# Reshaping a Nanobody Against an Ada Metal-Binding Domain, One Mutation at a Time

The surface to be covered is mostly loop: a stretch of small residues, an exposed phenylalanine, and several positively charged side chains around them. It belongs to an Ada DNA repair metal-binding domain-containing protein from Alphaproteobacteria. The binder is a nanobody, a single antibody domain with three variable loops (CDR1 to CDR3) on a conserved framework. All structures and binding effects described here are computed, not measured, and may be mistaken.

Target sequence: MHLDDDRLYAGLLERDAVLAGAALVCVTSTGIFCRLTCPARKPKRENCRFEPSVEACVAAGFRACKRCHPEGWQAGAQIFSPLAGSGSASASNP

Starting binder sequence: DVQLQESGGGLVQAGGSLRLSCAASGSTSSINFQGWWRQAPGKEREFVARINKDGDIDLADSVKGRFTISIDSAENTLALQMNRLKPEDTAVYYCFAYTSGPYWGQGTQVTVSS

Structure prediction before any mutation:
Amino acid sequence: MHLDDDRLYAGLLERDAVLAGAALVCVTSTGIFCRLTCPARKPKRENCRFEPSVEACVAAGFRACKRCHPEGWQAGAQIFSPLAGSGSASASNP
Amino acid sequence: DVQLQESGGGLVQAGGSLRLSCAASGSTSSINFQGWWRQAPGKEREFVARINKDGDIDLADSVKGRFTISIDSAENTLALQMNRLKPEDTAVYYCFAYTSGPYWGQGTQVTVSS
């Protein structure tokens, strides 16, 4: 449900495709929100706020980045399997 | 905490002008960026304008050349000068400010009659 913001920031720095569906990054110095895989310059950690949806970013007053076009981003249900009974998980969400 | 108080909305004929104001009080030195969004009936909230702490300004393409955003630091007020208004500018306009989280005004109605 929640990933630690430090783990999300590490994913942002590496443009980790596995974490791409976990959150969006809202860059507080610019007021822009981006996909974690955005090719733009990586913000400083203190300027990052991670949000679970486009709606949450917009509600917080951030506008969509014109480089990575996060408007159509949807949380990726296939990023993490449920941890039920250690290793029994296959993705059950869309 | 930041409190935002909007004023200046109203009814105006197409081609006319309005100036919206947003008075900010409280911890205003901590504002990273502030601006205006709008929402027309049945539509999603739409970005209008933002000014960052460094003075960088961003405007939605639909309002460039017609709207101007500014801050009066002596009065701690954010302004949106809206010129050459069109019926499609009709919306509730929201002032916002971002510190460690978002703060939104109550909204002020702007209605542009043809």

Numbering runs sequentially along each chain. In the starting model, the binder's W37, F47 and W104, all framework residues, cover target residues from V58 to R63, while binder D61 forms a salt bridge with target K66. The CDRs supply most of the remaining contacts. Each trial is compared with the reference, the best design so far, which at first is the starting binder.

## Trial 1: Y98R

Binder Y98, in CDR3, packs against target T28 and F62 and hydrogen-bonds to target R49. The mutation replaces this aromatic residue with a positively charged one.

For binding to the target, Y98R is predicted to be strongly harmful, so the reference is unchanged. R98 has no reliable modelled placement. A likely reason is that it brings positive charge towards R49 and gives up the aromatic ring.

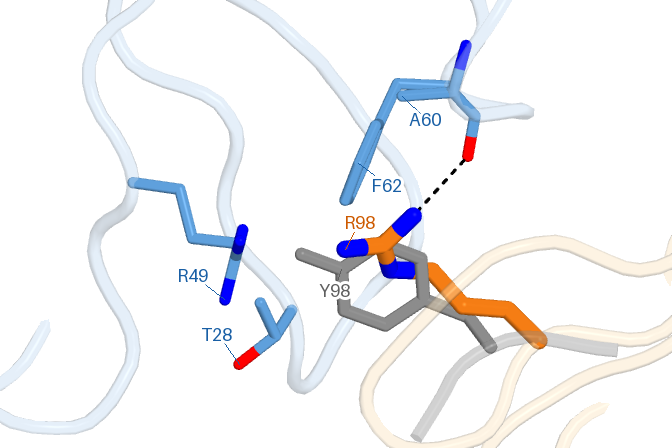
Y98R with target T28, R49, A60 and F62: old side chain gray, new one orange, target residues blue. The close-ups each come from a single predicted structure, whose polar contacts are dashed; the description keeps to bonds found in a majority of the models.

## Trial 2: N52Y

N52 sits in CDR2 and packs against target T30. Tyrosine is still able to hydrogen-bond but is far bulkier.

The binder bearing N52Y is predicted to underperform the reference by a wide margin, and it is not carried forward. The model gives no dependable position for Y52, so any explanation is tentative; the space beside T30 may be too small for the ring.

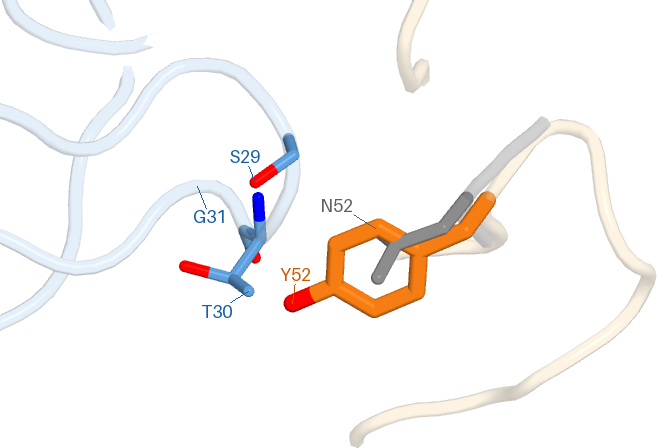
N52Y laid onto the earlier design's pose, near target S29, T30 and G31.

## Trial 3: Y98I

This mutation returns to Y98, which touches target T28, F62 and R49. Isoleucine stays hydrophobic but has neither ring nor hydroxyl.

For the Y98I variant, the predicted affinity declines sharply, and the reference stays in place. No confident contacts can be assigned to I98. Greasiness alone probably cannot replace a side chain that is both aromatic and polar.

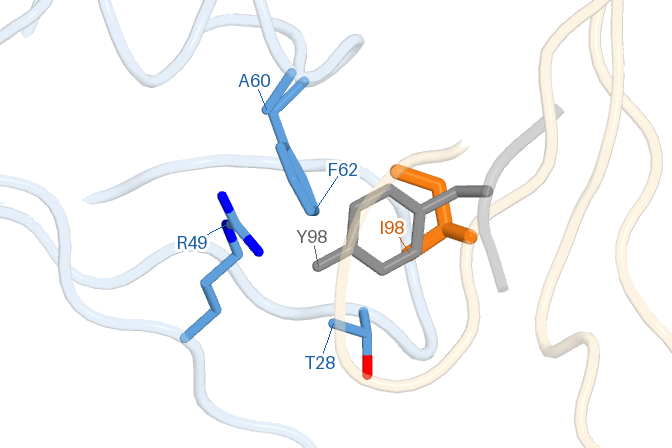
Y98I and the neighbouring target residues T28, R49, A60 and F62.

## Trial 4: D58N

Binder D58, in CDR2, packs against target R63 and forms a salt bridge with it. Asparagine is nearly the same size but uncharged.

Predicted binding with D58N worsens greatly, leaving the reference as it was. The pose around N58 is too uncertain to read. Since size hardly changes, the lost negative charge opposite R63 is the likeliest cause.

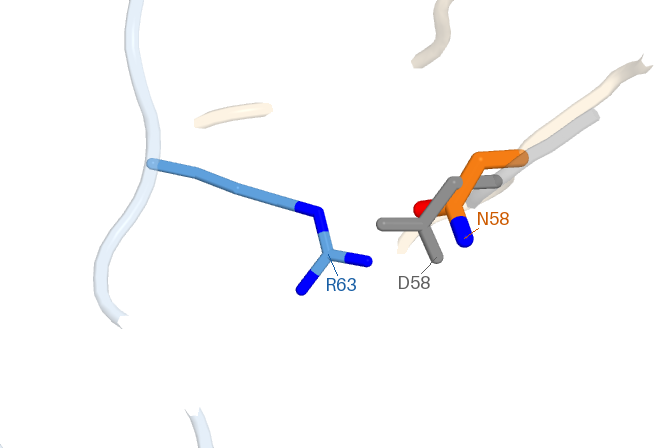
D58N facing target R63.

## Trial 5: P102L

P102 lies in CDR3, where it packs against target A60. Leucine is also hydrophobic, but larger and more flexible.

For P102L, binding to the target is predicted to be much lower, and the mutation is dropped. L102 cannot be placed with confidence. Perhaps the longer side chain fits poorly against this small-residue surface.

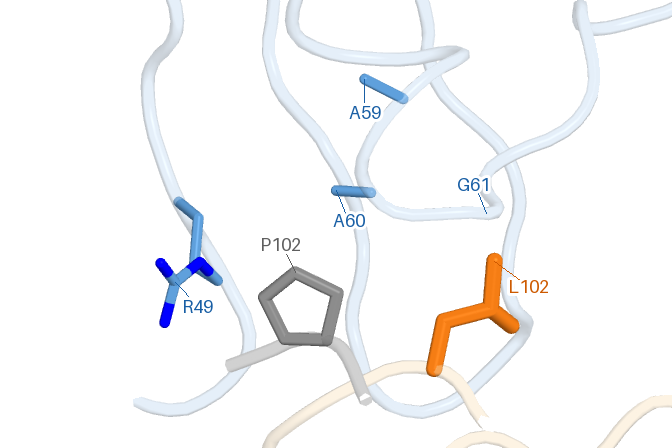
P102L near target R49, A59, A60 and G61.

## Trial 6: F33I

F33, in CDR1, packs against target T28, G31 and F62. Isoleucine keeps the hydrophobic character but removes the ring.

The predicted outcome for F33I is a loss of affinity, plain but not among the largest, and the reference is retained. The model does not settle where I33 goes. The smaller, non-aromatic side chain probably covers F62 and its neighbours less well.

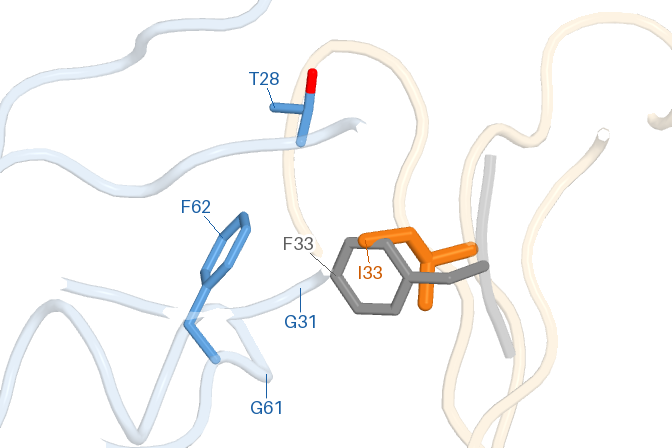
F33I beside target T28, G31, G61 and F62.

## Trial 7: Y98N

Y98 is changed again, this time to asparagine, which is polar and uncharged but much smaller. The tyrosine's contacts at stake are still those with target T28, F62 and R49.

For binding to the target, Y98N is predicted to be severely harmful, and the reference does not move. N98 also lacks a trustworthy pose. Polarity without a ring seems insufficient here, just as hydrophobicity without a ring did.

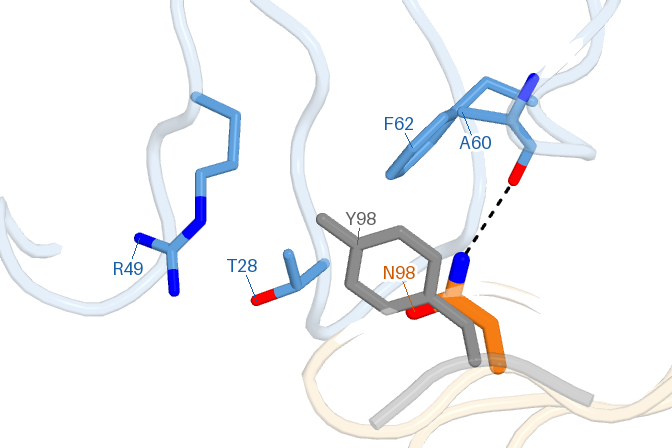
Y98N with target T28, R49, A60 and F62 around it.

## Trial 8: N32Q

N32, in CDR1, makes only marginal contact with target T28. Glutamine carries the same amide group on a slightly longer side chain.

The binder bearing N32Q is predicted to outperform the reference, and it becomes the new reference. Q32 now grazes S29 as well as T28. The extra reach may help, but such slight contacts do not fully explain the gain.

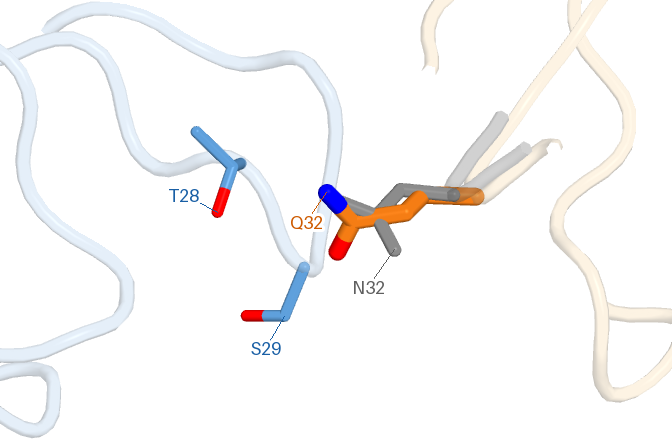
N32Q near target T28 and S29.

## Trial 9: S100T

With Q32 in place, attention shifts to S100 in CDR3, which lies at the edge of contact with target R49. Threonine keeps the hydroxyl and adds a methyl group.

For the S100T variant, the predicted affinity holds steady, so the reference is kept. The backbone of T100 hydrogen-bonds to R49, and binder Y98 now packs against R49 too. These additions bring no predicted benefit, and the contacts do not show why.

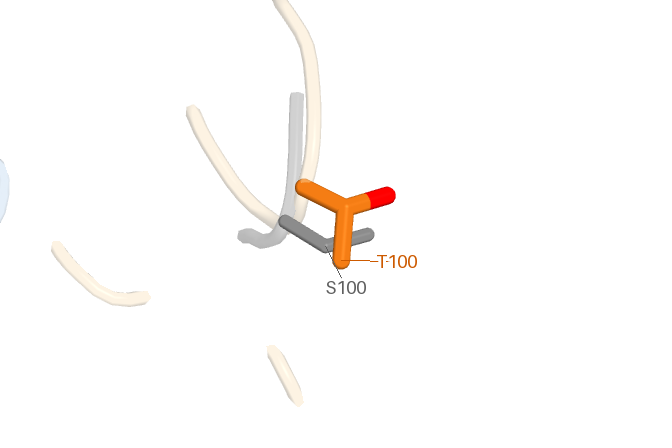
S100T on the binder, with no target residue close enough to be drawn.

## Trial 10: P102H

P102, which packs against target A60, is now replaced by histidine, a larger, polar aromatic residue.

Predicted binding with P102H worsens, and the mutation is not adopted. H102 still packs against A60, so loss of that contact cannot be the explanation. Its bulk or polarity may suit the spot less well than compact proline.

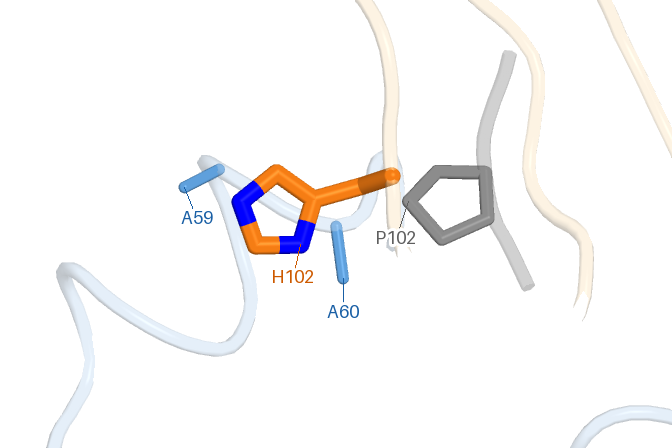
P102H against target A59 and A60.

## Trial 11: N52P

In the current reference, N52 lies only at the fringe of target S29 and T30. Proline is compact and rigid, and its side chain cannot hydrogen-bond.

For N52P, binding to the target is predicted to be far lower, and the reference remains. P52 has no clear modelled position. Losing the polar amide, stiffening the loop, or both could be responsible.

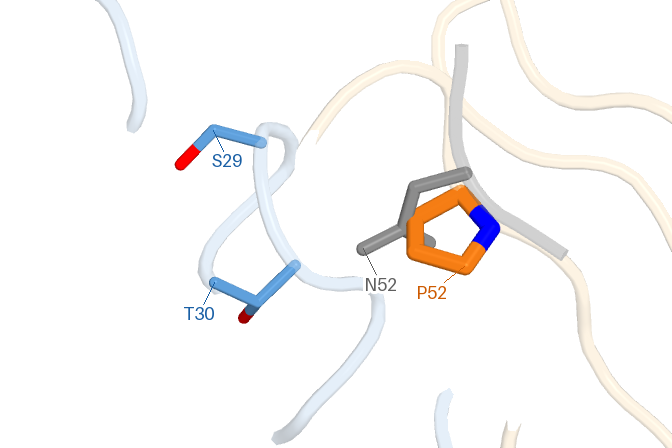
N52P near target S29 and T30.

## Trial 12: D58N

This mutation is tested again, now alongside Q32. As before, D58 packs against target R63 and forms a salt bridge with it, and asparagine would remove the charge.

The predicted outcome for D58N is a large loss of affinity, so D58 stays. N58 again has no settled pose. The same result in a second background strengthens the inference that negative charge matters opposite R63.

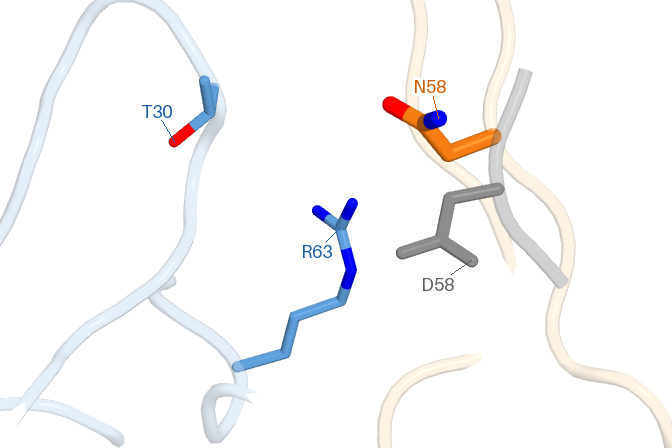
D58N, tested in the Q32 background, with target T30 and R63.

## Trial 13: F96I

F96, in CDR3, packs against target G61. Isoleucine is also hydrophobic, but smaller and not aromatic.

For binding to the target, F96I is predicted to be beneficial, and the design carrying it becomes the reference. I96 still packs against G61. Elsewhere, Q32 gains a hydrogen bond to T28, and the N52 side chain gains one to the backbone of S29. A smaller residue may let the surrounding loops settle better.

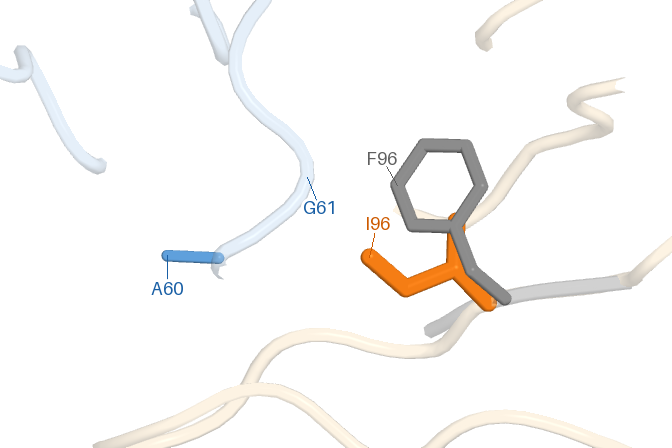
F96I beside target A60 and G61.

## Trial 14: R50N

R50, in CDR2, packs against target T30 and hydrogen-bonds to its backbone, but its positive charge also sits near target R63. Asparagine is shorter and neutral.

The binder bearing R50N is predicted to outperform the reference, and it takes over that role. N50 keeps the hydrogen bond to the T30 backbone, though not the packing. Relief of the repulsion with R63 is a plausible reason.

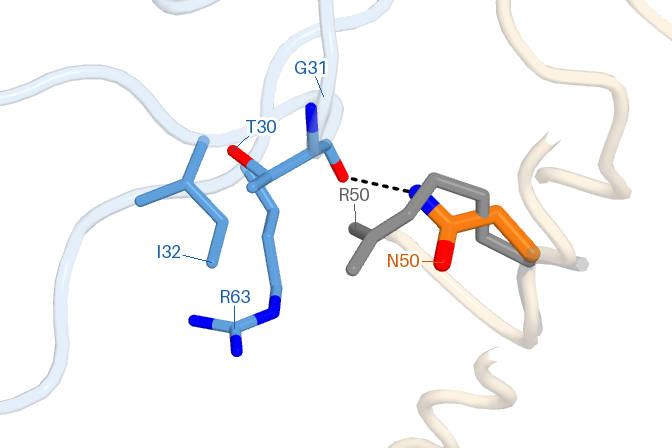
R50N near target T30, G31, I32 and R63.

## Trial 15: Y98R

Arginine is tried once more at position 98, now with Q32, I96 and N50 present. Here Y98 packs against target T28 and F62.

For the Y98R variant, the predicted affinity declines, and the reference stands. This time R98 can be placed: it packs against F62 and hydrogen-bonds to the backbone of A60, but lies near the like-charged R49. That repulsion, with the loss of the ring, probably outweighs the new bond.

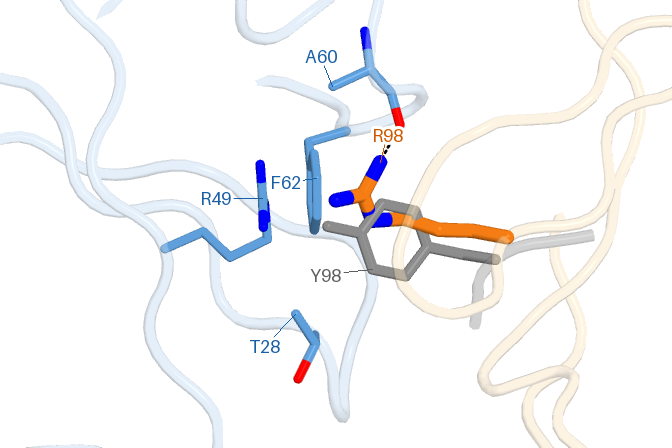
Y98R in the later background, with target T28, R49, A60 and F62.

## Trial 16: F33W

F33 packs against target T28, G31 and F62. Tryptophan remains aromatic but is larger.

Predicted binding with F33W worsens, and F33 is kept. W33 packs against T30, G31, G61 and F62 and hydrogen-bonds to the T28 backbone. Meanwhile Q32 loses its contacts with T28, and N50 loses its hydrogen bond to T30. The larger ring probably gains its contacts at its neighbours' expense.

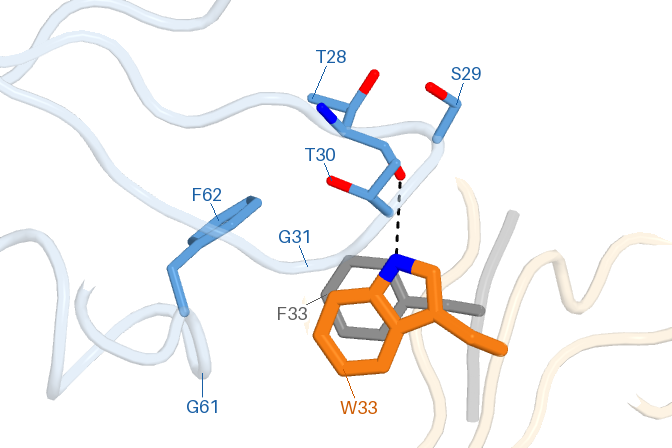
F33W among target T28, S29, T30, G31, G61 and F62.

## The final design

The best design overall is the reference from trial 14, which combines N32Q, F96I and R50N. It is predicted to bind far better than the starting binder, and its modelled interface is moderately confident.

Final binder sequence: DVQLQESGGGLVQAGGSLRLSCAASGSTSSIQFQGWWRQAPGKEREFVANINKDGDIDLADSVKGRFTISIDSAENTLALQMNRLKPEDTAVYYCIAYTSGPYWGQGTQVTVSS

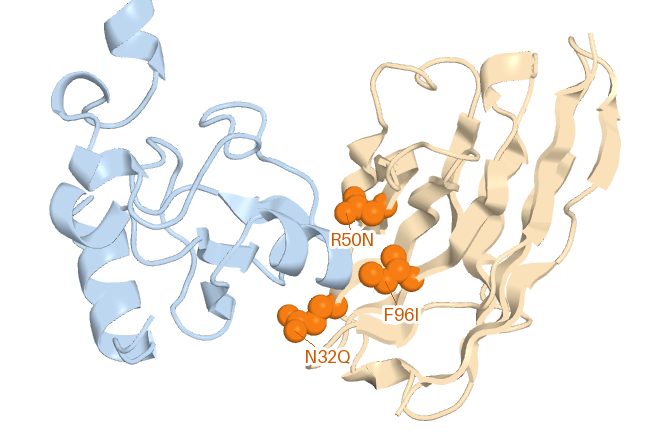
The whole final complex, with the target pale blue, the binder pale orange, and the side chains that differ from the start shown as orange spheres.

## What this target wants from a binder

The predictions favor an aromatic residue of the right size at each of two CDR positions facing F62. At 98, tyrosine is preferred over arginine, isoleucine and asparagine; at 33, phenylalanine is preferred over both smaller isoleucine and larger tryptophan.

Charge matters just as much. The target presents R49, R63 and K66, so the predictions favor keeping aspartate at 58 and avoiding added positive charge at 98. Replacing arginine with neutral asparagine at 50 fits the same pattern. D61, opposite K66, looks sensible too, but was never tested.

Near T28 to T30, modest polar side chains do well: glutamine at 32, and asparagine at 50 and 52. Both bulky tyrosine and rigid proline are disfavored at 52. Against the small residues A60 and G61, compact hydrophobic ones are favored: proline at 102 and isoleucine at 96, although the reason for the gain at 96 remains uncertain. The broader lesson is that a new contact is no guarantee of better binding, especially if it costs a neighbour its own.